# Mutating a minibinder against A-type ATP synthase subunit F

The target is A-type ATP synthase subunit F from unclassified Candidatus Bathyarchaeota.

Target sequence: MEIALVAEKDTVTCFKLAGLKRVYSVKNAGEAEKLVNELLKESNLGVILIAERFIDQIHGMMDKIAERKYPLIIPIPGMLAPAAVKTDFIVELIRRKTGVEVKL

Starting binder: MDEEEKIEKELKKELKKIKKEMDEIIEEVKKEIKNKSKEEKKELIIEFAAIIILIGSVYARKFLKKYFSGKAYIKIMAFAIKYANKIFELYDKN

The two are predicted to dock like this:
């Protein structure tokens, strides 16, 4: 079971240095969509991390074909992009799923 | 105190907090998978691995914005990736 990342070059470089082996640099949302389609053909991916700037285009595609339970496609904040992920939602999800209080 | 020293001291403090939270999540995952089918275990493991990465990304981004430190960002994400892989090992070994 593996984790893959699809993001812009700077984010990819940081995650590669952080030890993530499966990293893919893309220049725009169209490239991200094409690459995600190829990755979905693999059977060993659990999670695909995607730069949040690309997520709207990918989510629209997944809504049309999504009977899949995995891989999960997870938006992550890029190094230089404004944060769009709502921490209140994440904290509540964690509490509901785990009972663990995460203090962000 | 020099700014790099201040950042490193804060990073160590945050990593201890993050470790405690992620250790708690791992213990909950171990409890949740005990009475699950193989497919249910896979779904749960994937969800928790994703949650671990999301936690790490939020902390890493917060640190980057406050201190403008790519080094701290990388260290936090490396920590989160290590923990996500620990969660995958619970499935792969069972």

All structures and effects on binding here are computed predictions, not measurements.

## I25F/E28D

In the binder's first helix, I25 rests against target T98 and V100, and E28 against target T98. Making one aromatic and shortening the other leaves predicted affinity about the same. Neither new residue holds a steady contact, which suggests that this patch is forgiving. Only a predicted gain replaces the baseline, so the starting design stays.

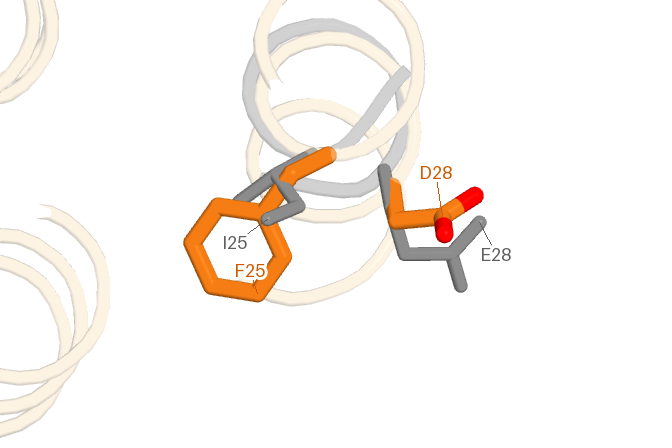
I25F/E28D, with the old binder laid onto the new pose, old side chains gray and new ones orange; target residues, blue elsewhere, are too distant to draw. Dashes in these pictures mark polar contacts in a single prediction; the text goes by what most predictions agree on, which may be fewer bonds.

## E28Q/E43D

E28, beside target T98, loses its charge, while E43 in helix 2, salt-bridged to target K69, is shortened. The modelled interaction hardly changes. D43 keeps the bridge and adds hydrogen bonds to target Y70, but binder K42 loses its own bond there, perhaps an even trade. Q28 only grazes the target.

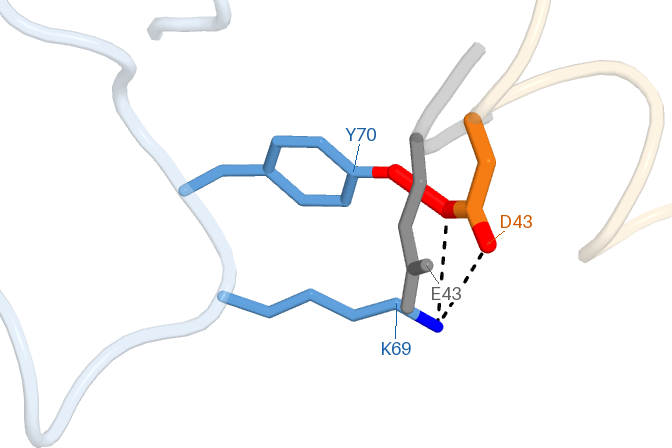
E43D with target K69 and Y70.

## E21D/E47R/R61N/I74M

Binder E21 touches target V102, E47 pairs with target K97, and R61 hydrogen-bonds to the backbone of target G78 and A81. Binder I74, in helix 3, meets target C14, L17 and A18.

This mutant is a predicted loss. M74 keeps the same partners, but D21 drifts from its contact, R47 forfeits the salt bridge, and N61 reaches only target P77. The lost polar interactions are a plausible cause.

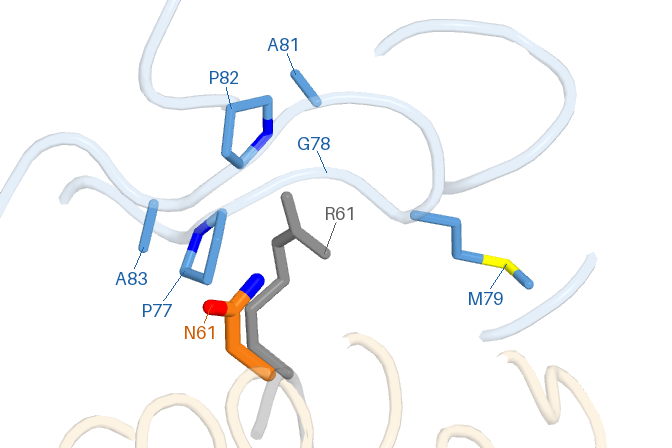
R61N with target P77, G78, A81, P82 and A83.

## E28K/F48Y/A60L/G70M

Binder E28 and F48 both lean on target T98, with F48 also touching target K97. A60 in helix 2 has no steady partner, and G70 in helix 3 just brushes target M79.

The modelled interaction gets stronger, and all four mutations enter the baseline. L60 reaches target P77, M70 lies against target C14 and M79, and K28 hydrogen-bonds to the backbone of target T98, which Y48 still touches. Filling empty space with nonpolar side chains probably helps, though no single mutation can be credited.

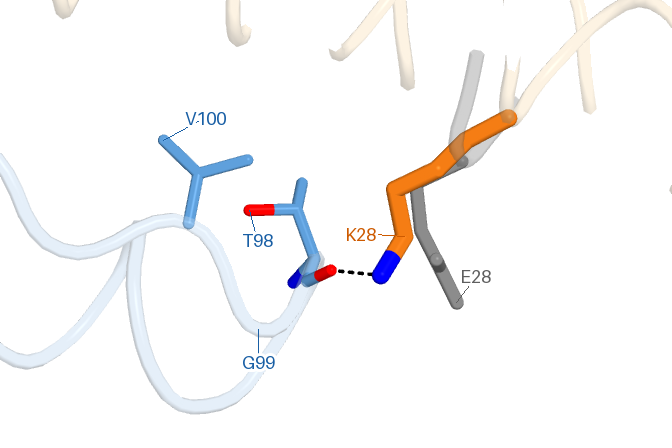
E28K with target T98, G99 and V100.

## S57T/I74V

S57 in helix 2 touches target P77, and binder I74 sits against target C14, L17 and A18. Adding a carbon to the first and removing one from the second gives a predicted gain, and both are carried forward. T57 and V74 keep the same partners, so their contacts do not explain the result.

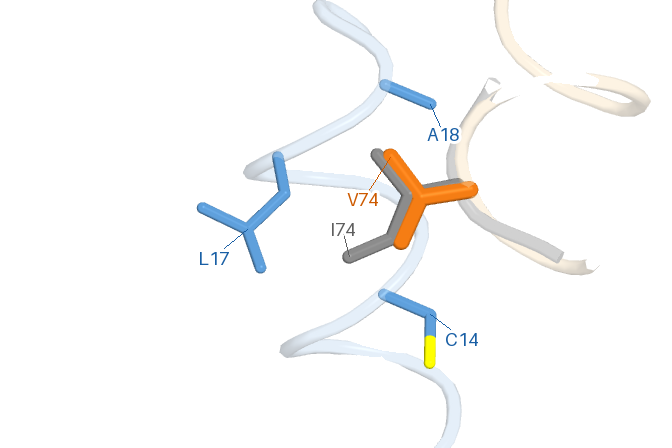
I74V with target C14, L17 and A18.

## I25N/I53W

Two binder isoleucines change: I25, against target T98 and V100, and I53 in helix 2, against target L49 and I74. Predicted affinity is lower. W53 additionally reaches target I3 and F15, but N25 has no steady partner and binder E21 loses its hold on target V100, V102 and K103. Loosening of helix 1 may outweigh the added packing, or the tryptophan may be too bulky.

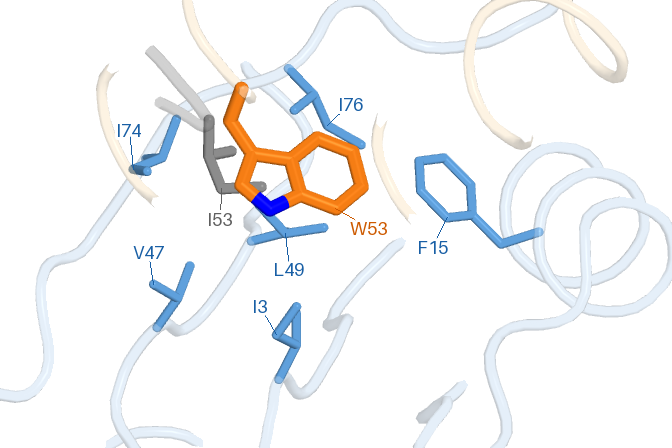
I53W with target I3, F15, L49 and I74.

## I55L/I81L

I55 in helix 2 touches target I94, and I81 in helix 3 touches target F15 and L20. Swapping both for leucine is predicted to boost binding, making this the new baseline. L55 adds target V102 to its partners, and L81 adds target A18. Leucine has the same volume but branches farther from the backbone, which may fit these nonpolar surfaces better; it also generally favors helices.

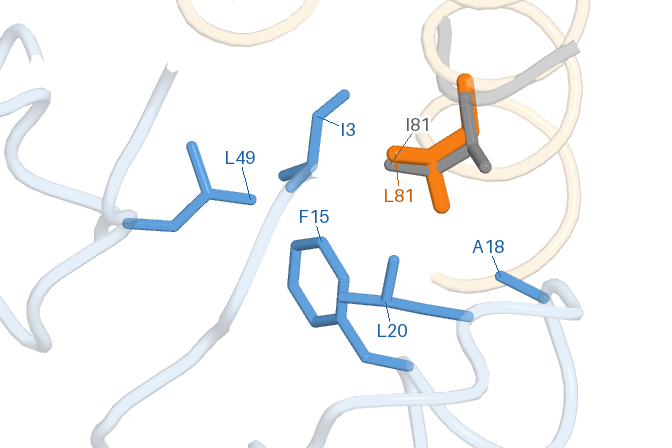
I81L with target F15, A18 and L20.

## E24K/K28E/R61E/Y73F

E24 and K28 touch target V100 and T98, respectively. In this baseline R61 forms a salt bridge with target E52, and Y73 in helix 3 hydrogen-bonds to the backbone of target P77.

Reversing three charges and removing the hydroxyl weakens the modelled interaction. E61 finds hydrogen bonds to target V85 and T87 but loses the bridge, while F73 keeps its packing without the backbone bond. Either loss could matter, as could placing an acid near target E52.

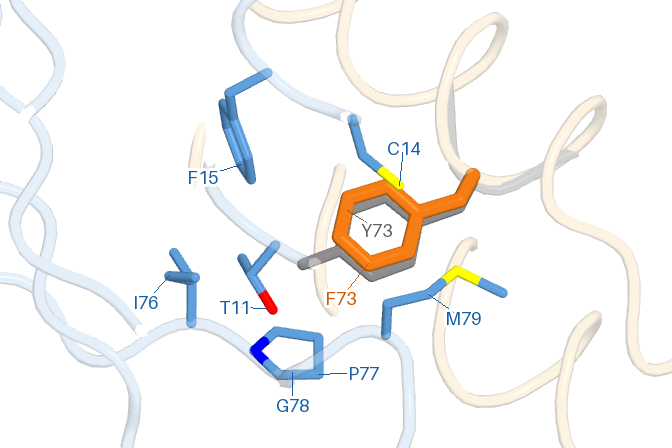
Y73F with target C14, F15, P77 and M79.

## I25V/Y48F

I25 contacts target T98 and V100, while Y48 touches target T98 and hydrogen-bonds to the backbone of target K97. Trimming both makes little predicted difference. The packing survives and the hydrogen bond disappears, so the hydroxyl at binder position 48 seems dispensable.

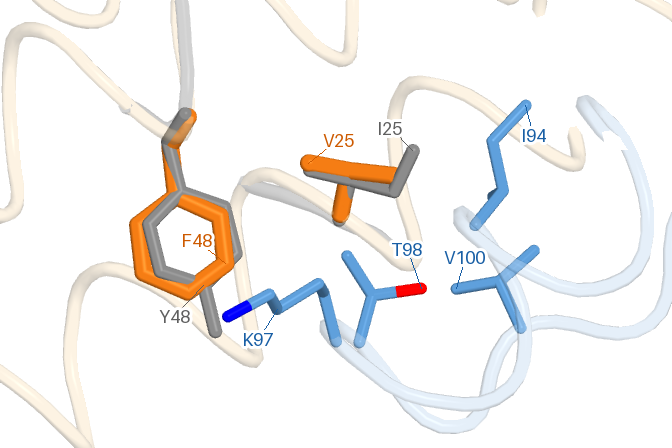
I25V/Y48F with target I94, K97, T98 and V100.

## E10Y/L54Q/F68P/F88L

Binder E10 has no steady partner. L54 meets target I74 and I90, loop residue F68 covers target M79 and L80, and F88 in helix 3 touches target M1 and I3.

Predicted affinity holds roughly level. Y10 stays unengaged, Q54 keeps only target I74, P68 scarcely reaches target M79, and L88 retains both partners. Added packing by binder Y48 and I53 may offset what is lost.

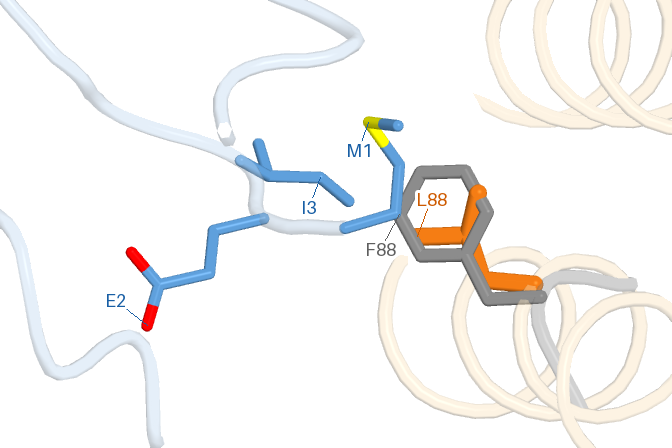
F88L with target M1, E2 and I3.

## T57L/M70G

T57, against target P77, grows larger, while M70, against target C14 and M79, returns to glycine. The result is a predicted loss. L57 adds target I76, but G70 nearly loses touch with the target. Removing methionine's packing is a likely cause, although leucine could also crowd position 57.

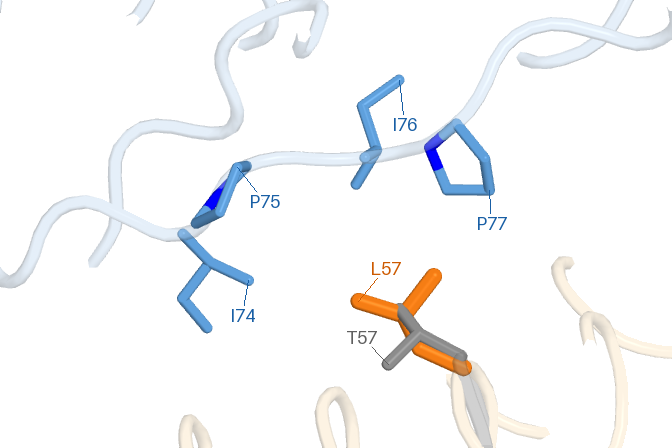
T57L with target I74, P75, I76 and P77.

## E21D/A50V/L54F/F68Y

E21 touches target V100 and V102 and hydrogen-bonds to the backbone of target K103. A50 and L54 in helix 2 share target I74, and F68 lies over target M79 and L80.

Together the mutations are predicted to diminish binding. D21 keeps only target V100, and Y68 trades target L80 for a backbone bond to target M79. V50 adds target V47, while F54 keeps its partners. Aspartate may be too short, or the extra bulk may keep helix 2 from seating well.

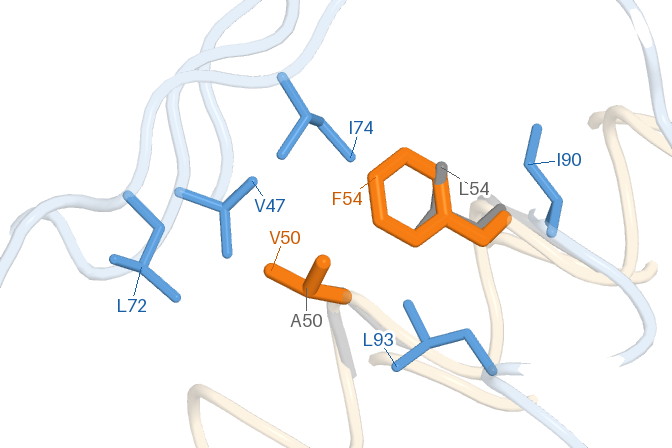
A50V/L54F with target V47, L72, I74 and I90.

## K28E/L55I/M70G/V74I

Four binder residues revert to their starting identities. K28 touches target T98, L55 meets target I94 and V102, and M70 and V74 share target C14. The modelled interaction gets weaker. E28 and G70 make little or no contact, I55 loses target I94, and binder I74 keeps its partners. This fits the idea that at least some of the replaced residues contribute to the earlier gains.

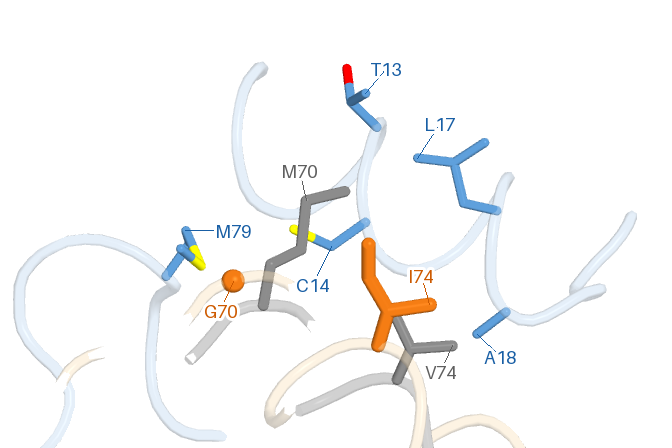
M70G/V74I with target C14, L17, A18 and M79.

## K17E/E21L

In helix 1, K17 skims target K103 and L104, while E21 engages target V100, V102 and K103. Predicted binding is essentially unchanged. E17 has no steady contact and L21 keeps only target V100. The backbone bond from E21 therefore looks optional, and its loss alone is a doubtful explanation for earlier outcomes.

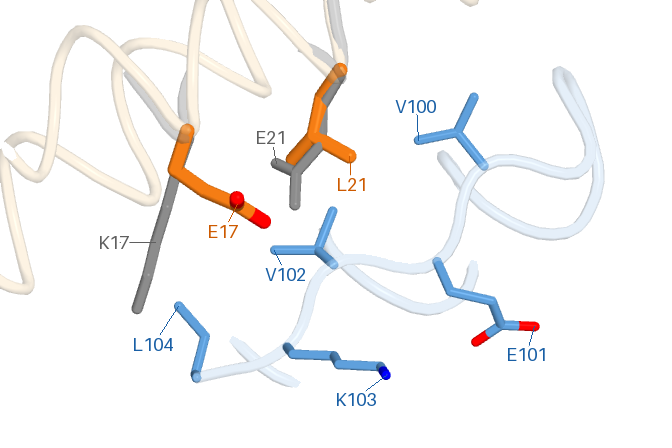
K17E/E21L with target V100, V102, K103 and L104.

## K42R/E47R/L81Q/A84L

K42 hydrogen-bonds to target Y70, and E47 pairs with target K97. In helix 3, L81 nestles among target F15, A18 and L20, and A84 grazes target I3.

Predicted affinity is lower. R42 bonds to target S43 and N44 instead, and L84 settles against target I3. R47 again loses the salt bridge, and Q81 leaves its nonpolar patch for target G19. A positive charge near lysine and an amide in place of leucine are both plausible liabilities.

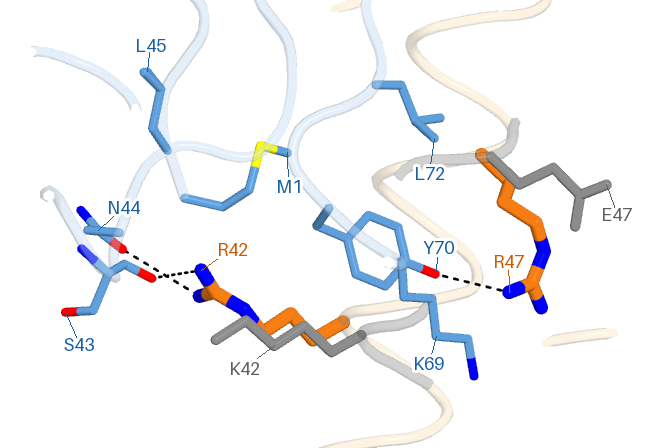
K42R/E47R with target M1, S43, N44, Y70 and L72.

## M77Q/A84L

M77 in helix 3 lies against target F15, and A84 is just within reach of target I3. This pair brings a large predicted loss. Q77 still touches target F15 and L84 meets target I3, but binder L81 loses target F15. A polar amide probably suits this aromatic surface poorly. A84L also appears in the preceding, milder loss, which points toward M77Q without ruling out crowding at position 84.

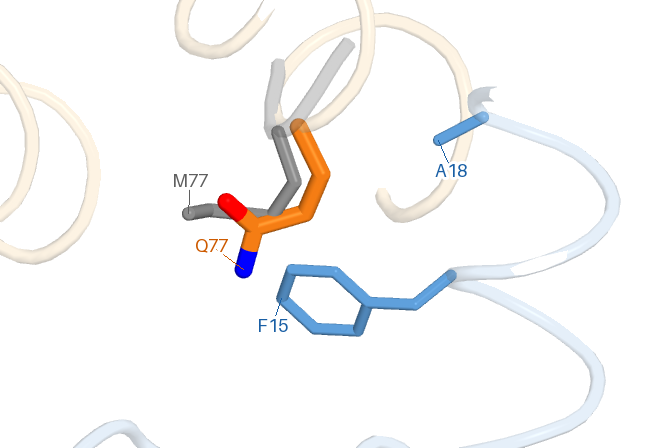
M77Q with target F15 and A18.

## E39R/L55R/R61Y/M70R

Binder E39 brushes target Y70, L55 touches target I94 and V102, R61 bridges to target E52, and M70 spans target C14 and M79. The mutant is predicted to diminish binding. R39 has no steady partner, R55 loses target I94, and R70 loses target M79. Y61 moves onto target P82, A83 and A84 without the bridge. That missing ion pair and the charges on nonpolar surfaces may both contribute.

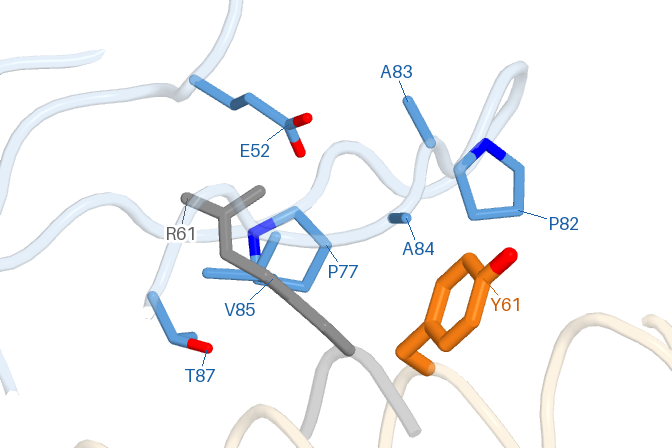
R61Y with target E52, P77, P82, A83 and A84.

## R61K/Y73W

R61 pairs with target E52 and touches target P77 and V85. Y73 fits among target C14, F15 and M79, bonding to the backbone of target P77.

The modelled interaction gets much weaker. K61 keeps the salt bridge but loses target V85, while W73 adds target T11 and loses the hydrogen bond. Mutants carrying harsher changes at 61, one also with Y73F, lose less, so tryptophan's bulk is the leading suspect.

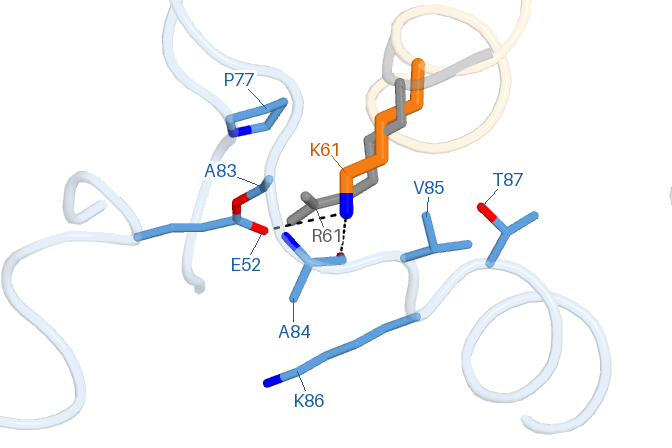
R61K with target E52, P77 and V85.

## I46S/V58N/A78L/F88I

In helix 2, I46 sits among target M1, G46, Y70 and L72, and V58 touches target I90 and L104. In helix 3, A78 meets target A18, and F88 meets target M1 and I3.

This is a predicted loss, and the pose shifts. S46 retains only target G46, and N58 has no steady contact. L78 adds target C14 and F15, while I88 keeps its partners. Making two nonpolar contacts polar probably loosens helix 2, though the shift makes individual effects hard to separate.

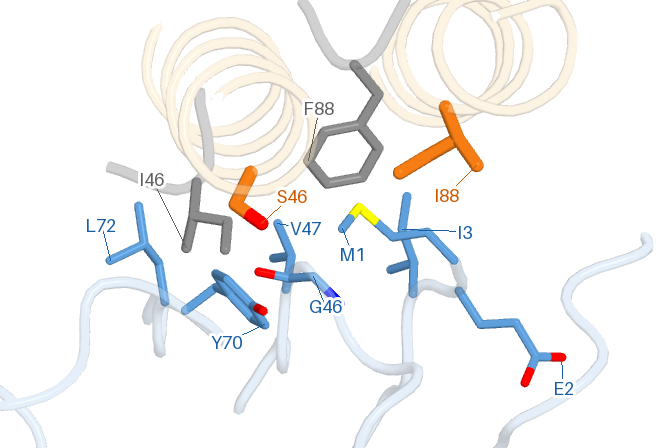
I46S/F88I with target M1, I3, G46, Y70 and L72.

## The final design: E28K/F48Y/I55L/S57T/A60L/G70M/I74V/I81L

The best design is the baseline reached with I55L/I81L. Its predicted binding is far stronger than the start's, and its interface is modelled with confidence.

Final binder: MDEEEKIEKELKKELKKIKKEMDEIIEKVKKEIKNKSKEEKKELIIEYAAIIILLGTVYLRKFLKKYFSMKAYVKIMAFALKYANKIFELYDKN

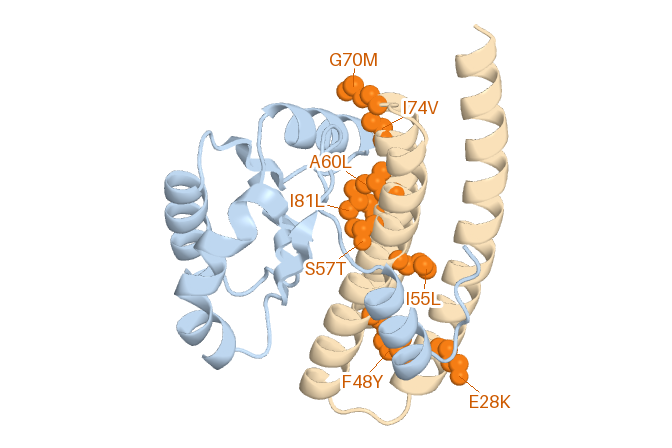
The final complex, with the target pale blue, the binder pale orange and side chains that differ from the start as orange spheres.

## What this target wants from a binder

The predictions favor closely fitted nonpolar side chains along binder helices 2 and 3, though grouped mutations leave each position's role an inference. In helix 2, I46 sits by target M1 and L72, while I51, L55 and V58 cover the surface around target I90, I94 and V102. T57 and L60 meet target P77. In helix 3, M70, Y73, V74, M77 and L81 cover the patch around target C14, F15 and A18, with tyrosine the preferred ring at 73.

The favored charges complement the target: an acid at binder 47 for target K97, and arginine at 61 for target E52. The tested helix 1 positions, along with 43, 48, 54, 68 and 88, tolerate some substitutions.

The predictions disfavor mutants with polar or charged residues at binder 46, 55, 58, 70, 81 and especially 77, glycine at 70, or tryptophan at 73. Added bulk at 50, 53, 78 and 84 appears only in predicted losses, even though it brings new contacts, so fit seems to matter more than reach.